A cysteine lay exposed on one helix of the target, a DinB family protein from Halomonas, in a stretch of small residues flanked by charged ones. An 88-residue minibinder was modelled against this surface.

Target sequence: MSEPQDTACLDSLIEENRLALHQLQTFLERLAPAVYRHAFGPTRRQSLGKHVRHILDHYDALLAGAGVGSIDYENRRRDQRLEAEPSLAVARLVAIGTALSCLEAHQSATLRVRYPVEGASGCLSLTTSLARELAFLTSHTVHHMALLGMMAESLGVTLPAHFGVHPSTLRFWQRSATPPQTGSFARSSKPRLALSD

Starting binder sequence: GDDDDDDSEDNKKFWEIIEIYLEAFQKVEKQIKNKKTKEAKAIRKRIKKLKKVLKNPKASRSDGRKALKELEKAINAYVKAKKKKKLQ

Backbone model:
Amino acid sequence: MSEPQDTACLDSLIEENRLALHQLQTFLERLAPAVYRHAFGPTRRQSLGKHVRHILDHYDALLAGAGVGSIDYENRRRDQRLEAEPSLAVARLVAIGTALSCLEAHQSATLRVRYPVEGASGCLSLTTSLARELAFLTSHTVHHMALLGMMAESLGVTLPAHFGVHPSTLRFWQRSATPPQTGSFARSSKPRLALSD
Amino acid sequence: GDDDDDDSEDNKKFWEIIEIYLEAFQKVEKQIKNKKTKEAKAIRKRIKKLKKVLKNPKASRSDGRKALKELEKAINAYVKAKKKKKLQ
């Protein structure tokens, strides 16, 4: 039983991440900047902008680390302009999506990821792979998108269906939805589909 | 045509967006393993051109869009060439 080629697996994981980033891009392009900046929580330290910048920082860390064989998600730039200006965040997000397409199969060889631990200069160097880190980033991105969606809804924003849903779950739903659903007990209203209303 | 006296904030954001793309694509160019290919040389050329536009205080937004689009095309050509090599 041969596993898929590393190149084919890498390409699928790249496209999975680019799909999530495209959904985030579409959401941000429709979002009022005041909503993007709105401060939440008792300490006023949460915002959509901070979650988006956090997502972007992780991709930047992966892209920087893949070329040198060591990824450090804790060494992040934290560019505050990305938290304040959704148009700048969109530009970075689009650029990241394009840069992900430039990743090469030789970069999928064994990588190290740095993990801080307690102690003097404590930092573990964990063995990983580019494929594993891309799979992690899909879940990380989707997790933060779900939080973004909840925050935006609390301010009255209507979300697209499936915003913040993991690509693997979307694929499962699409396969299961190919046959018509009988839904005999659940048809009190139709959900909005991804297709035009 | 160049639209005179755009809103100062909109113009600032426009050029900040161009800078963000340039920064990301410079990182891509630096990580290309074989820098002698046609595609790698094209990316480097378009990066230099976009830098020149950014340094020119008389550059229009149209100049910026054109230079960025040309860089994006060079990046896409590199991605396509990479995919074609994998399929062969």
């Amino acid at each position: 039983m041969s596993e898929p080629q590393d190149t084919a697996c890498l390409d699928s994981l790249i496209e999975e991440n680019r799909l999530a980033l495209h959904q985030l891009q579409t959401f941000l392009e429709r979002l009022a900047p005041a909503v993007y900046r709105h401060a939440f929580g008792p300490t006023r330290r949460q915002s959509l902008g901070k979650h988006v910048r956090h997502i972007l920082d992780h991709y930047d860390a992966l892209l920087a680390g893949a070329g040198v064989g060591s990824i450090d998600y804790e060494n992040r730039r934290r560019d505050q302009r990305l938290e304040a200006e959704p148009s700048l965040a969109v530009a970075r997000l689009v650029a990241i999506g394009t840069a992900l397409s430039c990743l090469e199969a030789h970069q999928s060889a064994t990588l190290r990821v740095r993990y801080p631990v307690e102690g003097a200069s404590g930092c573990l160097s964990l063995t990983t792979s580019l494929a594993r880190e891309l799979a992690f980033l899909t879940s990380h991105t989707v997790h933060h998108m779900a939080l973004l969606g909840m925050m935006a809804e609390s301010l009255g924003v209507t979300l697209p269906a499936h915003f913040g849903v993991h690509p693997s779950t979307l694929r499962f739903w699409q396969r299961s939805a190919t046959p018509p659903q009988t839904g005999s007990f659940a048809r009190s209203s139709k959900p909005r589909l991804a297709l035009s209303d | 045509g160049d639209d005179d006296d755009d809103d100062s904030e909109d113009n600032k954001k426009f050029w900040e967006i161009i800078e963000i793309y340039l920064e990301a694509f410079q990182k891509v160019e630096k990580q290309i393993k074989n820098k002698k290919t046609k595609e790698a040389k094209a990316i480097r050329k378009r990066i230099k051109k976009l830098k020149k536009v950014l340094k020119n205080p008389k550059a229009s937004r149209s100049d910026g869009r054109k230079a960025l689009k040309e860089l994006e095309k060079a990046i896409n050509a590199y991605v396509k060439a990479k995919k074609k090599k994998k399929l062969q």

All structures and binding outcomes here came from computer prediction, and none was measured in the lab. The binder laid helix 1 along the target from Leu88 to the cysteine, Cys102, while helix 3 met the region around Ser101 and reached Asp11. Each mutant was made from the running best and compared with it.

The first mutant combined I17L and I20V on helix 1. The binder's Ile17 had rested against target Ser87, Leu88 and Ala91, and its Ile20 against Leu88, Ala91 and Arg92. Predicted affinity for the target was sharply reduced, and the starting design remained the running best. The mutant could not be placed on the target with confidence. Leucine moves a branch point and valine removes a carbon, so the pair may have spoiled a close fit around Leu88 and Ala91, though neither change could be blamed individually.

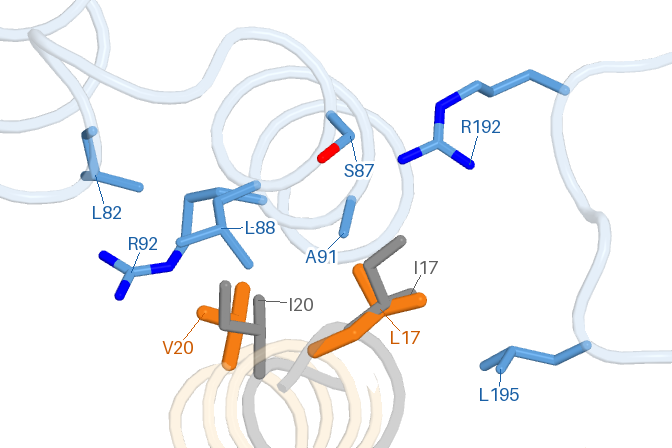
I17L and I20V near target Leu88, Ala91 and Arg92, with old side chains in gray, new ones in orange and target residues in blue. Throughout, dashed lines are the polar contacts of just the one model drawn; the description keeps to bonds found in a majority of the models.

V28Y replaced a helix 1 valine that touched target Ala99 and Cys102. The modelled interface was plausibly far less stable, and the change was dropped. No reliable binding position emerged. The helices probably approached too closely here to accommodate a phenol ring.

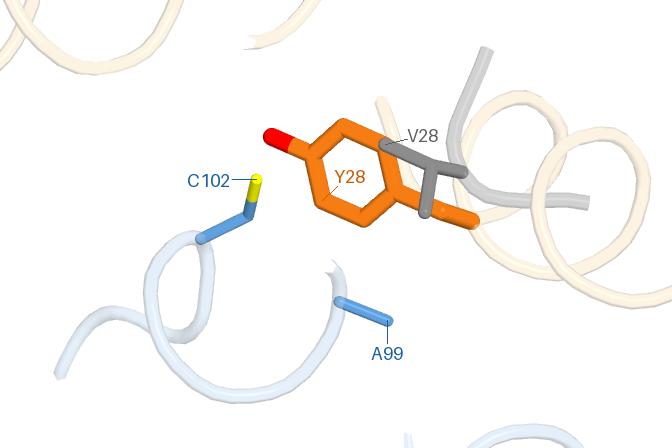
V28Y beside target Ala99 and Cys102.

K13P and K82M came together. The binder's Lys13, on helix 1, had formed a salt bridge with target Glu85 while lying near the like charge of Arg37. Its Lys82, on helix 3, had hydrogen-bonded to the backbone of target Ser101 and Leu103. Predicted affinity was retained at about the level of the running best, and neither change was kept. Pro13 leaned on target Leu88, Met82 met Cys102 and Glu104, and the binder's Gln31 picked up target Gly67. New packing and relief from charge repulsion may have offset the lost polar bonds.

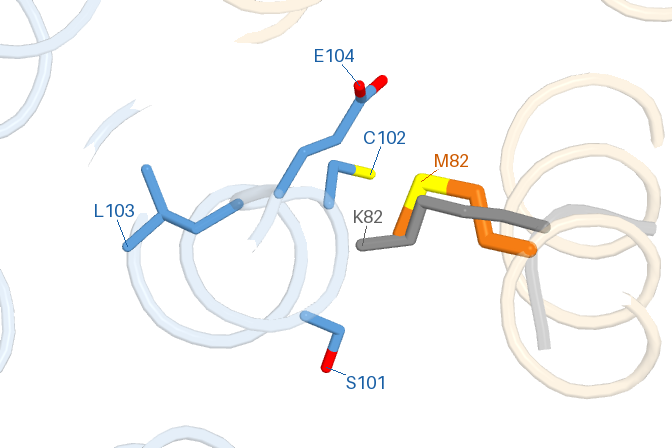
K82M beside target Ser101, Cys102, Leu103 and Glu104.

Y21H changed a helix 1 tyrosine that covered target Ala91, Val94 and Ala95. Seemingly, the mutant's computed affinity was the same as that of the running best, which stayed in place. His21 kept both alanines but no longer reached Val94, while the binder's Lys27 gained contact with target Asp60, Leu63 and Ala64. One ring bearing polar atoms had replaced another, perhaps with little net effect on this nonpolar patch.

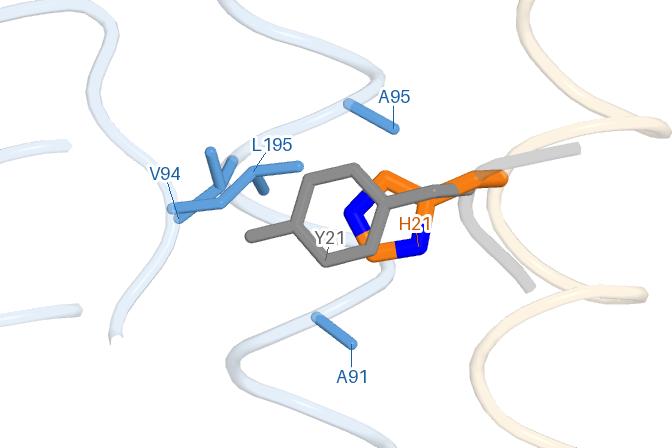
Y21H with target Ala91, Val94 and Ala95.

Y21F removed only the hydroxyl from the same tyrosine over target Ala91, Val94 and Ala95. Predicted binding was far better than that of the running best, and the change was carried forward. Phe21 touched the same target residues, so the contacts alone did not explain the gain. One possibility was that the hydroxyl had been held near a greasy surface, giving up water without finding a partner.

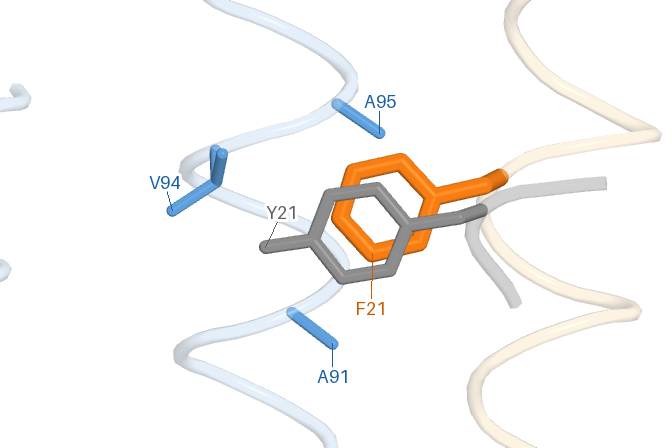
Y21F with target Ala91, Val94 and Ala95.

K27N shortened a helix 1 lysine that, in the running best, made a salt bridge with target Asp60 and lay across Leu63 and Ala64. This mutant was predicted to bind about as strongly as the running best and was not adopted. Asn27 kept Leu63 and Ala64 but lost the salt bridge. Elsewhere, the binder's Glu19 paired with target Arg81 and its Phe25 reached Ala95, while its Gln31 lost a hydrogen bond to Gln107. The bridge to Asp60 appeared dispensable, or was compensated by these shifts.

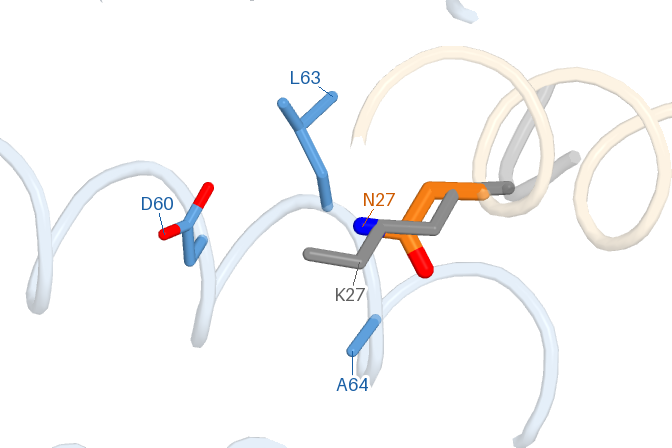
K27N near target Asp60, Leu63 and Ala64.

F21K put a charged, flexible side chain in place of the binder's phenylalanine on target Ala91, Val94 and Ala95. Predicted affinity improved, and this mutant became the running best. Lys21 touched the alanines but not Val94. The binder's Glu19 gained a salt bridge with target Arg81, and its Ile20 traded Leu88 for Leu82 and added a backbone hydrogen bond to Arg92. Its Gln31 lost touch with target Gln107.

Lysine's hydrocarbon stem could plausibly cover the alanines while its charge reached water, something the polar atoms on the rigid tyrosine and histidine rings could do less easily. A small resettling of helix 1 may also have contributed.

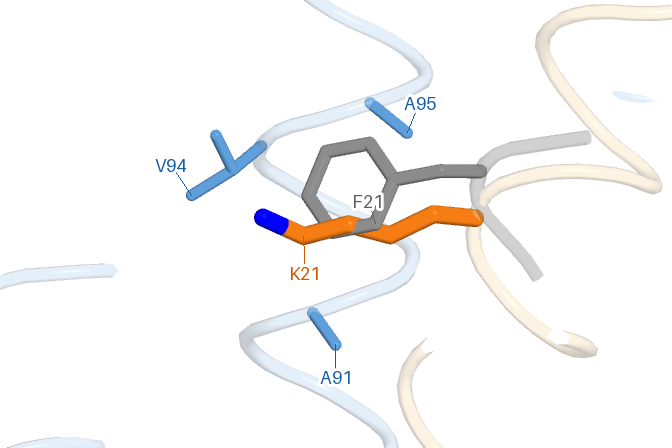
F21K with target Ala91, Val94 and Ala95.

K86R altered a lysine near the end of helix 3 that touched target Thr7 and formed a salt bridge with Asp11. The modelled interface was plausibly as stable as before, so the lysine stayed. Arg86 reproduced both interactions, as might be expected from another long, positive side chain.

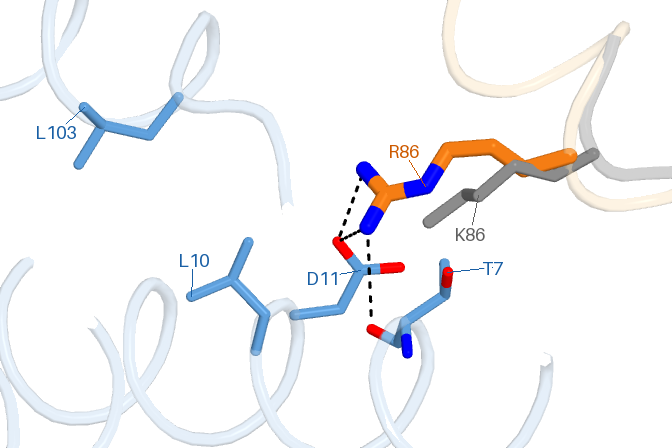
K86R near target Thr7 and Asp11.

A24F enlarged a helix 1 alanine that sat against target Ala95. Predicted affinity was greatly diminished versus the running best, and the change was discarded. The mutant found no dependable placement on the target. Alanine facing alanine lets two helices lie very close, and a phenyl ring would likely have wedged them apart.

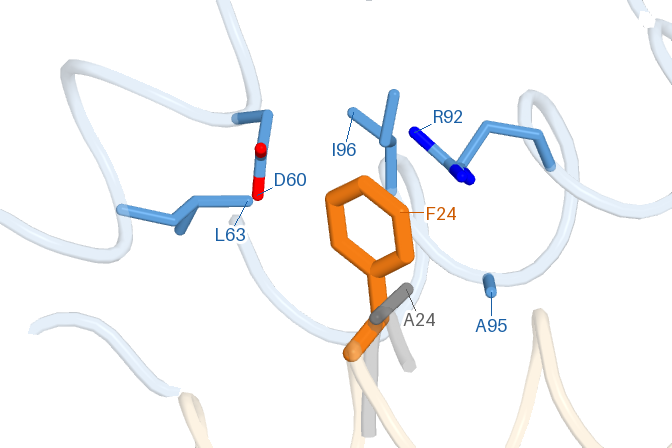
A24F among target Asp60, Leu63, Arg92, Ala95 and Ile96.

Q31H changed a helix 1 glutamine that hydrogen-bonded to the backbone of target Leu63 and touched Leu103. The mutant's computed affinity seemed the same as that of the running best, and it was set aside. His31 preserved both interactions, added packing with target Leu63 and Ala66, and hydrogen-bonded to Gln107. The binder's Ala24 also reached target Ile96. The richer contacts brought no clear gain, perhaps because burying polar groups among leucines cost about what their bonds returned.

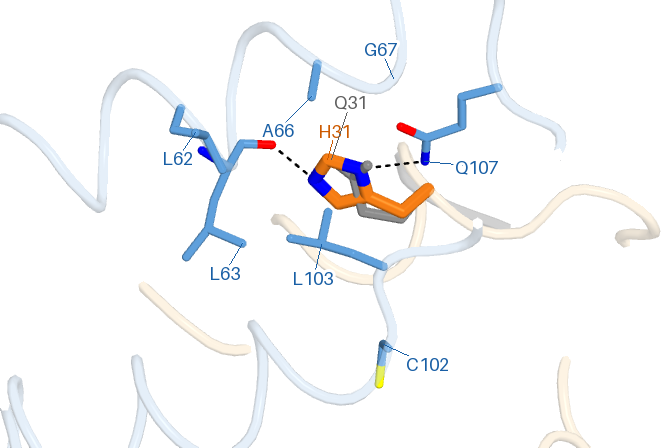
Q31H with target Leu63, Ala66, Leu103 and Gln107.

K30V and Q31M were made together on helix 1. The binder's Lys30 had only grazed target Ala64 and Gly67, while its Gln31 had held the Leu63 backbone and touched Leu103. Binding was predicted to be better than that of the running best, and both changes were carried forward. Val30 settled against target Gly67. Met31 lay among Leu63, Cys102, Leu103 and Gln107, with a backbone hydrogen bond to Gln107. In the following binder loop, Lys35 gained a salt bridge with target Glu104 and Lys33 left His106. A flexible, nonpolar methionine plausibly suited the leucine-lined recess, but neither change was tested alone, so the credit belonged to the pair.

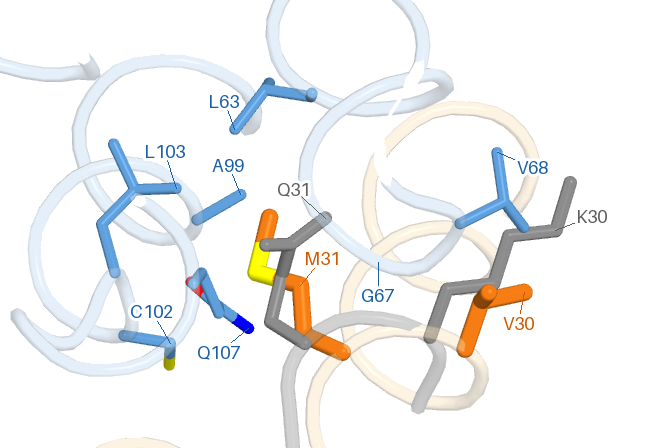
K30V and Q31M with target Leu63, Gly67, Cys102, Leu103 and Gln107.

K35M removed the charge from the binder's loop lysine that paired with target Glu104. The mutant was expected to bind as strongly as the running best, which was left unaltered. Met35 only brushed Glu104. A salt bridge from a flexible loop competes with water and probably contributed little.

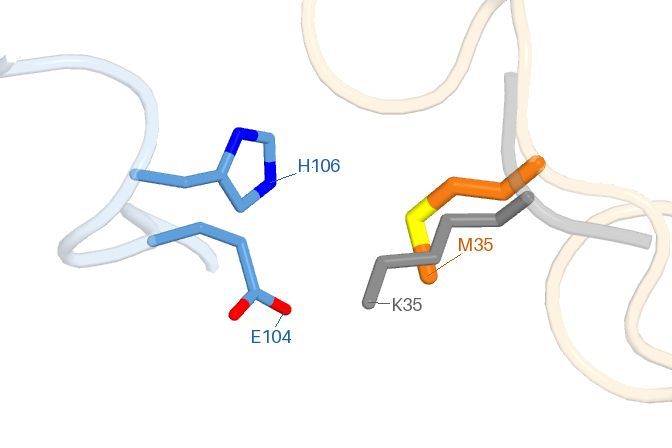
K35M near target Glu104 and His106.

I75G removed the side chain of a helix 3 isoleucine that rested on target Thr98. Predicted affinity fell steeply, and the change was rejected. Gly75 made no persistent contact with the target, and the binder's Phe25 lost its hold on target Ala95. The isoleucine may have both covered Thr98 and supported the packing of helix 1. Glycine also tends to weaken helices, which could have added to the loss.

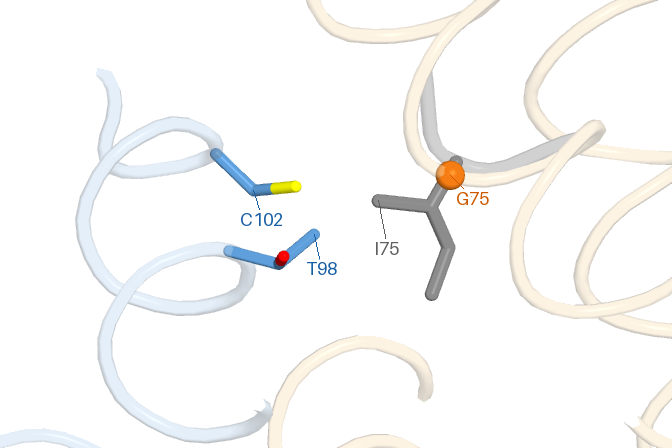
I75G near target Thr98 and Cys102.

V30T introduced a hydroxyl at the helix 1 valine lying against target Gly67. The interface was modelled as about as stable as before, and the valine was retained. Thr30 made the same contact. The two residues share a branched shape, which seemed to matter more than polarity beside this target loop.

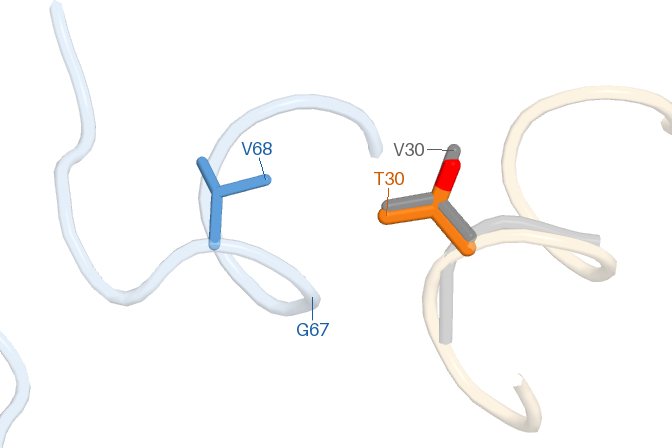
V30T beside target Gly67 and Val68.

K82R and K86P were combined on helix 3. The binder's Lys82 had bonded to the backbone of target Ser101 and Leu103 and touched Glu104, while its Lys86 had met Thr7 and paired with Asp11. Predicted affinity held at the level of the running best, and neither change was taken up. Pro86 made only glancing contact with target Ser2 and Thr7. Arg82 lost the Leu103 bond but kept Ser101 and Glu104 and took over the salt bridge to Asp11. That handover may have masked the loss of Lys86, and a proline so near the chain's end had little helix to disrupt.

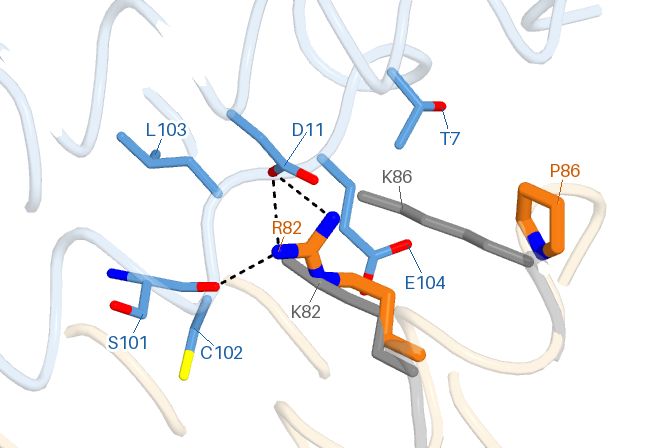
K82R and K86P with target Thr7, Asp11, Ser101, Leu103 and Glu104.

I17Y placed a ring at the helix 1 isoleucine that touched target Leu88 and Ala91. The mutant's predicted affinity appeared to match that of the running best, and the isoleucine stayed. Tyr17 touched only Ala91, and the binder's Glu16 exchanged its salt bridge with target Arg81 for simple packing. The position probably had room for a ring to turn outward. This tolerance hinted that I20V had been the costlier half of the first mutant, without establishing it.

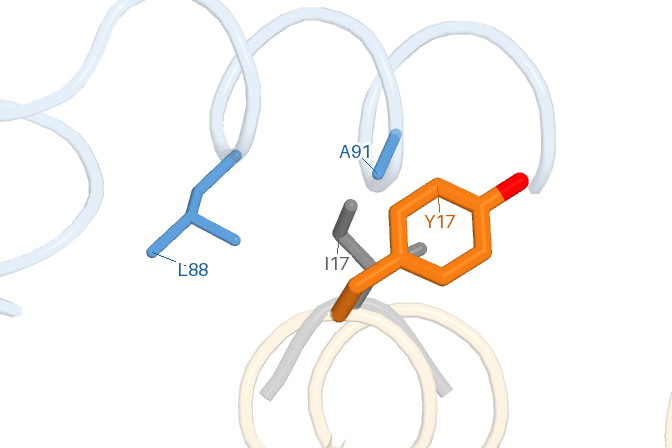
I17Y beside target Leu88 and Ala91.

The best design overall was the K30V and Q31M mutant, which differed from the start by Y21K, K30V and Q31M. Its interface was modelled with confidence, and its predicted binding was far better than that of the starting design.

Final binder sequence: GDDDDDDSEDNKKFWEIIEIKLEAFQKVEVMIKNKKTKEAKAIRKRIKKLKKVLKNPKASRSDGRKALKELEKAINAYVKAKKKKKLQ

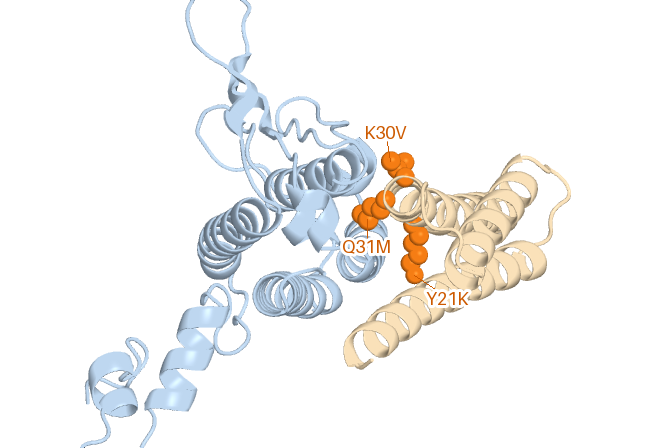
The whole final complex, with the target in pale blue, the binder in pale orange and side chains that differ from the start as orange spheres.

The predictions favored a binder that fitted closely along the target helix from Leu88 to Cys102. That meant small side chains at binder positions 24 and 28, alanine against target Ala95 and valine against Ala99 and Cys102, with Ile75 covering target Thr98 and Ile20 best left in place against Ala91 and Arg92. Binder position 21 did best with lysine, then phenylalanine, both offering a nonpolar surface to target Ala91 and Ala95. Methionine at binder position 31, between target Leu63 and Leu103, was favored together with valine at 30, where threonine served equally well.

Charged binder residues around the rim, at 13, 27, 35, 82 and 86, could be replaced with little predicted effect, though some were tested only in pairs. What the predictions argued against was an aromatic ring at binder position 24 or 28, glycine at 75, and the combination of leucine at 17 with valine at 20.